# Designing a nanobody against the HigB toxin

The target is HigB, the mRNA-degrading toxin of the HigAB module from Bacteroidota: MKVHLIRKETIEIFARQNAQSRIAFDAWLAVLKYADWELPGDMQLTFPGADLLGRGSCRAVFNVAGNKYRLICKYVFGEKQVHLFVCWIGTHADYDKLCHAGAQYQVSNY

The starting nanobody: QVQLVESGGGLVQPGGSLRLSCAASGRLSDSLMGNWVRQPPGKGLEWVSGIEGGRKLKTYADSVEGRFTIIRDNDKKMVYLQMTSLKTEDTAVYYCARTRGPGFELEYEGQGTQVTVSS

Folding the sequences together gives this model.
């Protein structure tokens, strides 16, 4: 199934505000455009190192620019397409703080 | 240690074509992903295109899709960018880059090659 990102613009804004990350996020968005997912595990085939958070959260964490940035998305596998909602973007250090508070399963900043 | 050298830039009119080349020196892994990035005058770097050697997936920025084609030749240790229907906004220094890590951590070490699209 084709992936529908909600919203590409959210990632583009973050990338412009964080210029060193722009190349990696642009490449990430381009690869997502060609993604064809049937199961959550297929996300890890498209993006090696993606982490499925569990606890029924329907959330995945993607690495961007190696170990510099994290992207948290909520996924919904529909009948015709996968809906991928951007929930949170930040640095690796910000992600660690989020996890220490246990908020990675619920954050919805976008 | 791998060094990447870009070539093939030049001055071209709008609507024209160019083919950029990226030569690798030293040993080059078959898993090395080829990428093109560019820096327009007075602006930051932007990603243009990538190719994954193992899966042969070619990806493009929206601004160049349909006009640019990335080509990888593992035998010659070359990556190319075939550019057609060039526009003035394509004016930039073009760099080739390799993927170092997950999430498109890219490395670019060359001096780049200048592409100028002007009447």

The site combines a helical face of the target, including I23, A27, W28, A30, V31, K33 and Y34, with its loops around P48 and G66. Initially, binder W47, T59 and F104 lie against that face, binder D62 and E65 form salt bridges to it, and binder P102 and G103 hydrogen-bond to the target backbone at G66 and A65.

Every structure and binding verdict here comes from computation, not experiment. Numbering runs sequentially along each chain and follows no antibody scheme. All replacements are in the binder, and each mutant is compared with the parent sequence, the best design up to that point.

## Mutant 1

Is predicted binding better after L57P, G103T and L106I, or not?

Prediction: Not. It's far worse. In the parent sequence, L57 in CDR2 grazes target Y34, G103 bonds to the backbone of target A65, and L106 rests on target I23. The mutant cannot be placed reliably, so there are no new contacts to explain the loss.

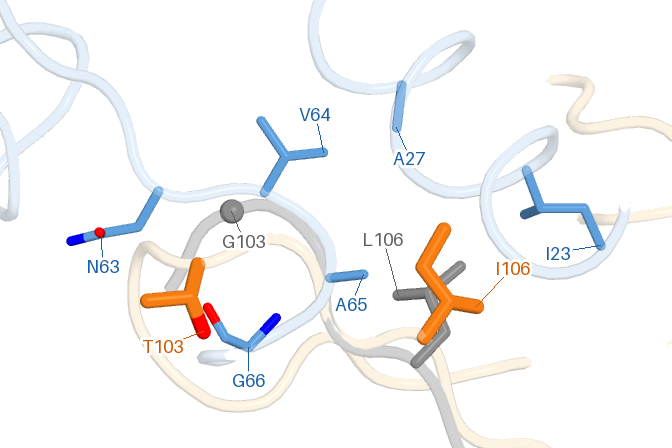
G103T and L106I near target I23, A65 and G66, with old side chains gray, new ones orange and target residues blue. Dashes in these pictures mark polar contacts in a single prediction; the discussion ignores those that don't recur across predictions.

## Mutant 2

Would P102R, G103T and L106I improve, impair or maintain modelled binding?

Prediction: They likely improve it greatly, and all three carry forward. R102 gives up proline's backbone bond to target G66, but reaches target V31 and hydrogen-bonds to the backbone of target T46. T103 makes backbone bonds with both target A65 and G66, while I106 stays on target I23. The contrast with mutant 1 could reflect gaining arginine, avoiding proline at 57, or both.

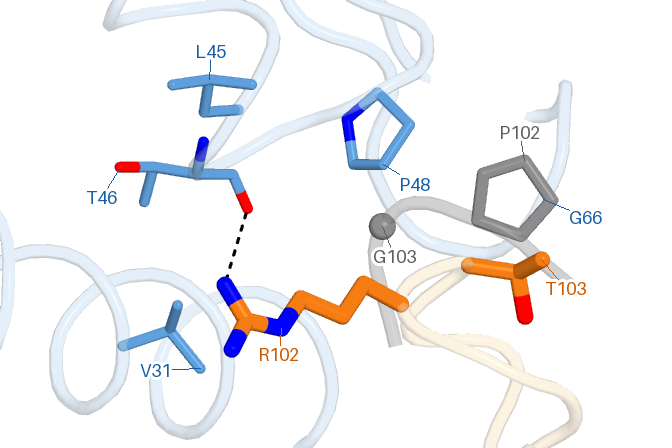
P102R and G103T near target V31, T46 and G66, with the old binder laid onto the new pose.

## Mutant 3

Claim: R55H, T59S and F104I make a better predicted binder than the parent sequence. Agree or disagree?

Prediction: Disagree; it binds far worse, with no dependable pose. Originally, R55 only brushes target L45, T59 covers target A30 and V31, and F104 nestles among target A24, A27, W28, V31 and F47. Smaller side chains at 59 and 104 may leave this hydrophobic surface poorly filled.

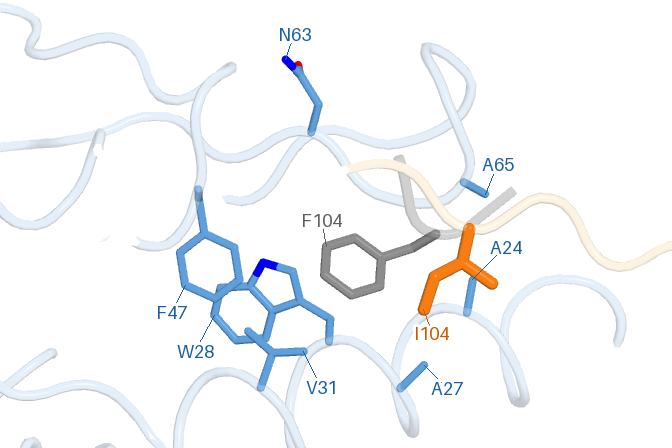
F104I laid onto the earlier pose, near target A27, W28, V31 and F47.

## Mutant 4

Is computed binding better after S31V and G101A, or not?

Prediction: Better, yes, and both join the parent sequence. Alanine's methyl group meets target P48, where glycine has no stable contact. Binder position 31, in CDR1, has no lasting contact before or after.

Elsewhere, binder M33 gains target V31, T103 settles against target G66, and the R102 backbone bonds to target N63. Binder T59 loses target V31, and D62 loses its salt bridges to target K8 and K33. The benefit may partly reflect this wider adjustment.

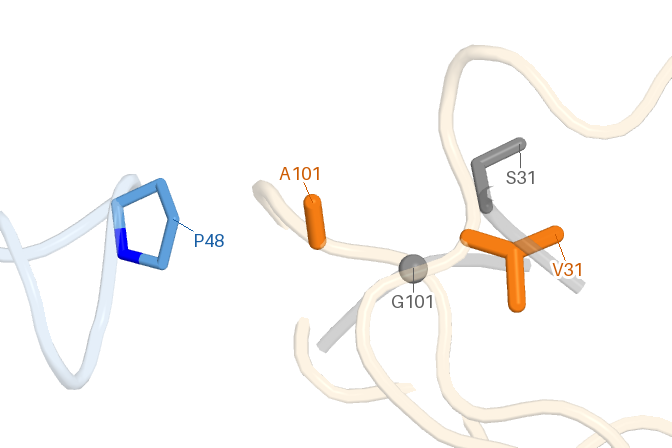
G101A and S31V, shown with target P48.

## Mutant 5

Are E52Y and A101K expected to improve, impair or maintain binding?

Prediction: They likely impair it severely. K101 keeps alanine's contact with target P48. In CDR2, E52 has no consistent partner, whereas Y52 presses on target V31, and binder M33 loses its contact there. The bulky ring may be crowding out a useful neighbour.

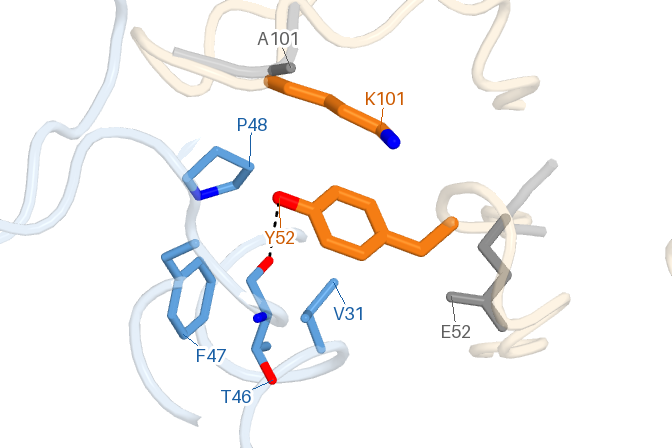
A101K and E52Y near target V31 and P48.

## Mutant 6

Claim: R102N with F104R strengthens predicted binding. Agree or disagree?

Prediction: Disagree; it binds far worse, and its placement is uncertain. In the parent sequence, the R102 backbone bonds to target N63, while F104 contacts target A27, W28, V31 and F47. Burying a charged arginine among those nonpolar residues is probably costly, though R102N may contribute.

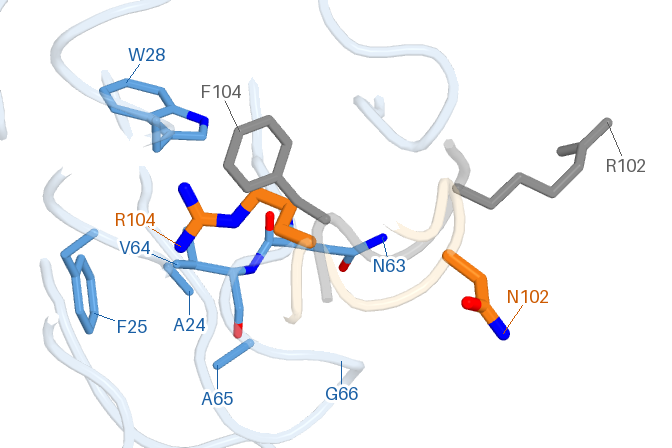
F104R and R102N laid onto the earlier pose, near target W28, N63 and A65.

## Mutant 7

Is modelled binding better after T59V, A101K and E107S, or not?

Prediction: Better, yes, and all three carry forward. V59 retains threonine's contacts with target A30 and Y34 and adds target V31. Exchanging a hydroxyl for a methyl plausibly suits this hydrophobic patch, although that change is not tested alone. K101 only skims target P48 and G49, where alanine sits against P48. Position 107 has no stable contact either way.

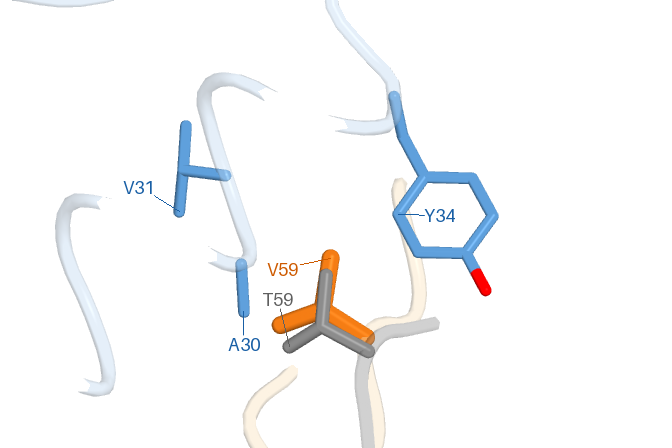
T59V beside target A30, V31 and Y34.

## Mutant 8

Would G54R, K58R and V59T, all in CDR2, improve, impair or maintain computed binding?

Prediction: They likely impair it greatly. Returning to threonine loses the contact with target V31, perhaps because its hydroxyl suits the patch poorly. Position 54 remains unengaged, and R58 newly grazes target Y34. Binder D62 regains a salt bridge to target K8, but this does not rescue the design.

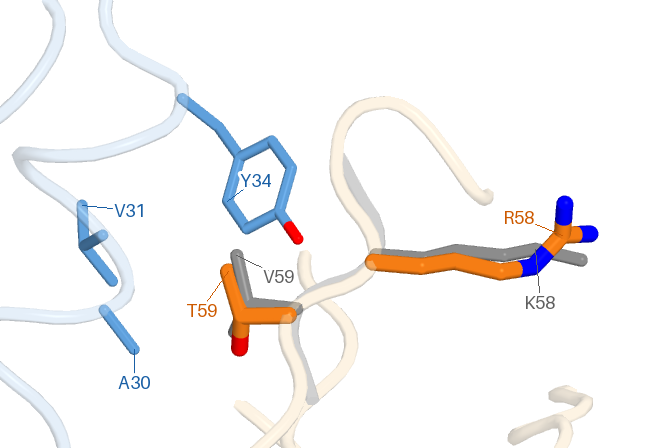
V59T and K58R near target A30, V31 and Y34.

## Mutant 9

Claim: E52Y with V59T gives a better predicted binder. Agree or disagree?

Prediction: Disagree; it binds far worse. Y52 gains contact with target V31, while binder M33 and residue 59 both lose it. The ring appears to be a poor substitute for the packing of methionine and valine.

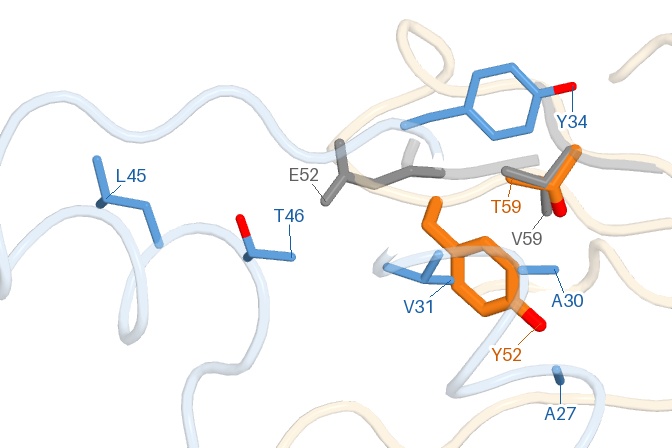
V59T and E52Y near target A30, V31 and Y34.

## Mutant 10

Is predicted binding better after S29D, E52Y and V59T, or not?

Prediction: Not. It's much worse. Position 29 in CDR1 stays unengaged, and again Y52 reaches target V31 as residue 59 loses it. Binder M33 shows no loss this time, so its displacement cannot explain every setback involving Y52.

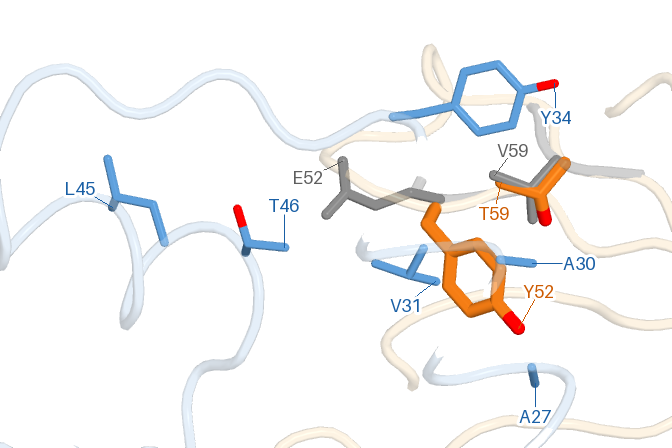
V59T and E52Y with target A27, A30, V31 and Y34.

## Mutant 11

Are E52Y, L57I and K58R expected to improve, impair or maintain binding?

Prediction: They likely impair it severely. I57 preserves leucine's contact with target Y34, which R58 now brushes. Y52 takes over from binder M33 on target V31. Since V59 is intact, this strengthens the suspicion that tyrosine at 52 is itself unfavorable.

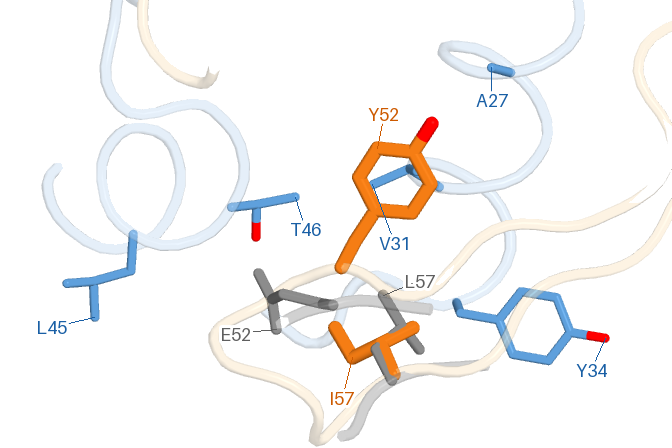
E52Y and L57I near target V31 and Y34.

## Mutant 12

Claim: L32W, V59I and T103V improve on the parent sequence's modelled binding. Agree or disagree?

Prediction: Disagree; the mutant binds far worse. Yet each position keeps its target partners: P48 for W32, the A30, V31 and Y34 patch for I59, and G66 for V103. Binder L45 even gains target I23. The contacts do not explain this result.

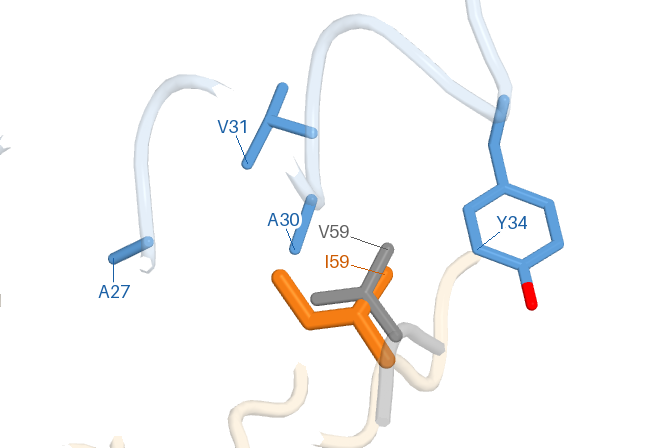
V59I beside target A30, V31 and Y34.

## Mutant 13

Is computed binding better after L32I, E52F and T103N, or not?

Prediction: Not. It's far worse. I32 loses leucine's contact with target P48, while N103 keeps threonine's hold on target G66. F52 moves onto target V31, binder M33 leaves it, and binder I106 loses target A24. Phenylalanine repeats tyrosine's pattern, suggesting that the ring's bulk matters more than its hydroxyl.

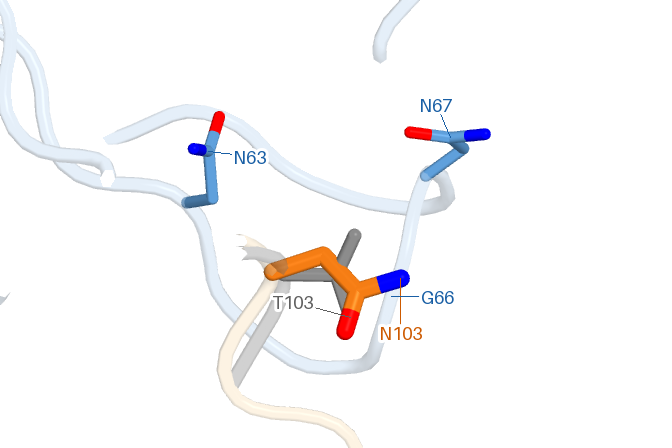
T103N near target N63, G66 and N67.

## Mutant 14

Would T103L, I106L and Y108R improve, impair or maintain predicted binding?

Prediction: They likely impair it greatly, and no convincing complex emerges. In the parent sequence, T103 lies against target G66, I106 covers target I23 and A24, and Y108 has no regular partner. Losing two beta-branched residues might alter the local backbone shape, but the cause is unresolved.

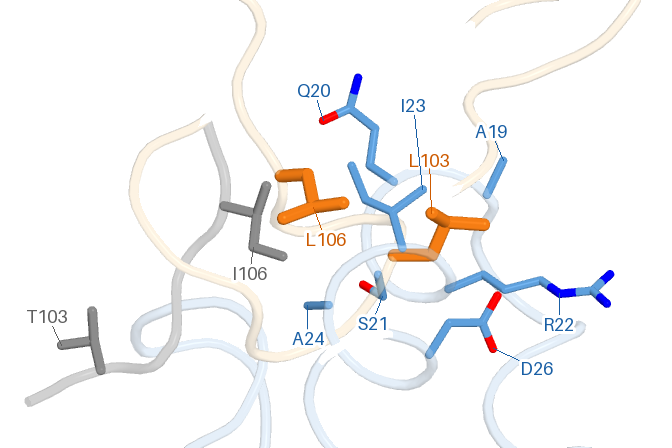
T103L and I106L laid onto the earlier pose, with target I23, A24 and D26.

## Mutant 15

Claim: L57G, K101E and F104S yield a better predicted binder. Agree or disagree?

Prediction: Disagree; it binds far worse and cannot be positioned with confidence. Glycine removes the side chain resting on target Y34, and glutamate reverses the charge near target P48 and G49. Small, polar serine probably cannot fill phenylalanine's space beside target W28 and F47.

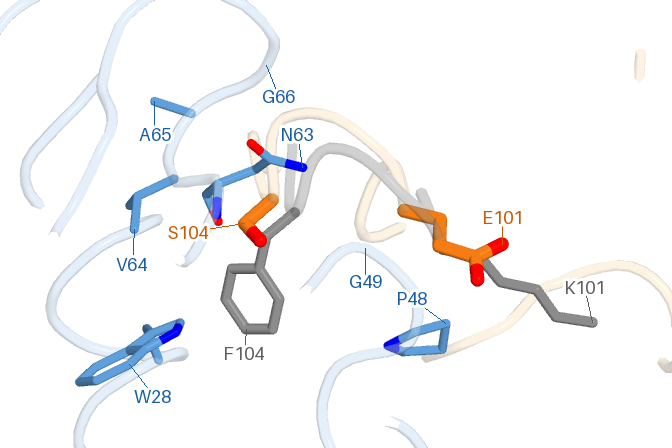
F104S and K101E laid onto the earlier pose, near target W28, P48 and G49.

## Mutant 16

Is modelled binding better after S29D, L57I and V59T, or not?

Prediction: Not. It's much worse. Position 29 still has no partner, residue 57 slips off target Y34, and residue 59 loses target V31. Thinner CDR2 packing is a plausible cause. Isoleucine does reach target Y34 in mutant 11, so its fit seems to depend on its neighbours.

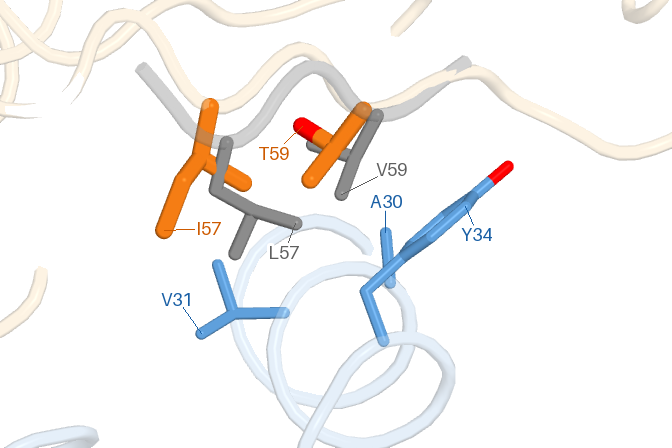
V59T and L57I near target A30, V31 and Y34.

## Mutant 17

Are L32N, T103Y and E105S expected to improve, impair or maintain binding?

Prediction: They likely impair it severely. Polar N32 loses leucine's contact with target P48, which may account for some of the drop. Y103 preserves the packing and backbone bond with target G66, while residue 105 shifts from target G66 to A65.

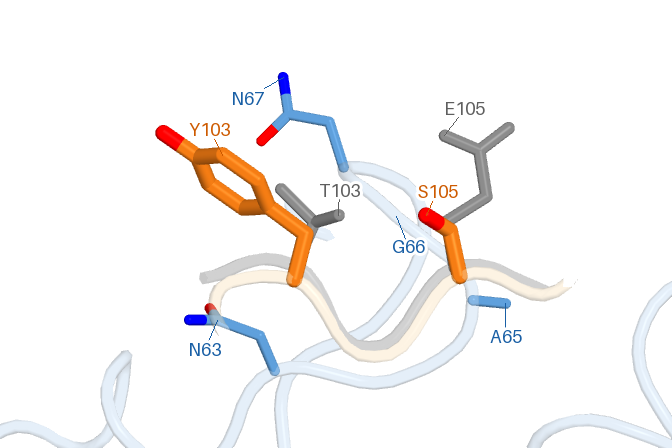
T103Y and E105S near target A65 and G66.

## Mutant 18

Claim: E52D, V59I and R102G strengthen computed binding. Agree or disagree?

Prediction: Disagree; the mutant binds worse. Position 52 remains unengaged, I59 keeps target A30, V31 and Y34, and G102 retains the backbone bond to target N63. These unchanged contacts leave the decline unexplained, though glycine's flexibility could carry a cost.

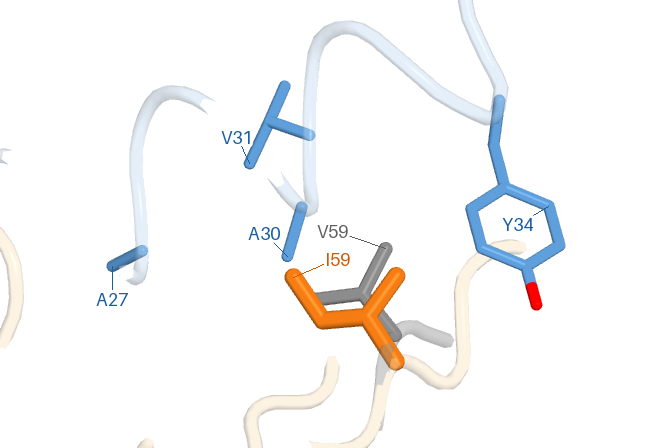
V59I with target A27, A30, V31 and Y34.

## Mutant 19

Is predicted binding better after L57I, F104I and E105T, or not?

Prediction: Not. It's far worse, with no trustworthy pose. In the parent sequence, L57 meets target Y34, E105 meets target G66, and F104 fills the space among target A27, W28, V31 and F47. As in mutant 3, isoleucine is hydrophobic but may lack the broad, flat shape needed here.

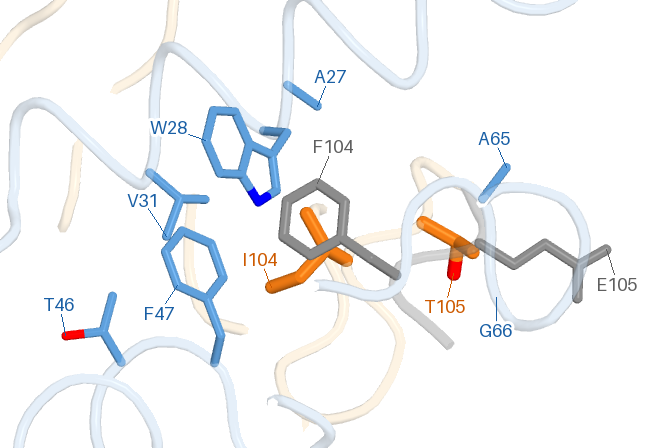
F104I and E105T laid onto the earlier pose, near target W28, F47 and G66.

## Which design comes out best?

Mutant 7 is the overall best, with a confidently modelled interface and far better predicted binding than the start. It carries S31V, T59V, G101K, P102R, G103T, L106I and E107S.

Its sequence: QVQLVESGGGLVQPGGSLRLSCAASGRLSDVLMGNWVRQPPGKGLEWVSGIEGGRKLKVYADSVEGRFTIIRDNDKKMVYLQMTSLKTEDTAVYYCARTRKRTFEISYEGQGTQVTVSS

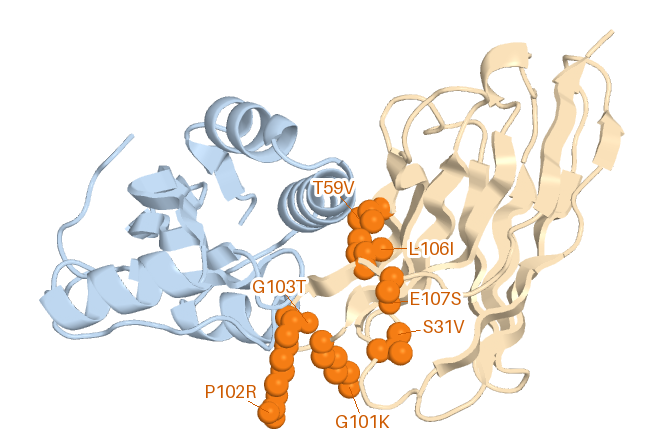
The final complex, with the target pale blue, the binder pale orange and side chains that differ from the start as orange spheres.

## What does this target want from a binder?

The predictions favor close hydrophobic packing on the target's helical face, though every mutant combines replacements, so individual preferences are inferred. Binder position 104 appears to need phenylalanine's ring against target A27, W28, V31 and F47. Valine at 59 suits target A30, V31 and Y34. Around them, binder M33 covers target V31, L57 covers target Y34, L32 covers target P48, and W47 and I106 share target I23.

Polar contacts complete the favored interface. Binder R102, T103 and F104 use their backbones to bond with target N63, G66 and A65, respectively. Acidic binder D62 and E65 pair with target K33, and E65 also hydrogen-bonds to target Y34. These two, like binder M33 and W47, are never varied.

The predictions disfavor designs that remove the ring at 104, add an aromatic residue at 52, or put threonine or isoleucine in place of V59. Designs that replace binder L32, L57 or T103 also fare badly. Keeping the same contacts, or adding one, is no assurance of better predicted binding, so even conservative replacements at this interface call for caution.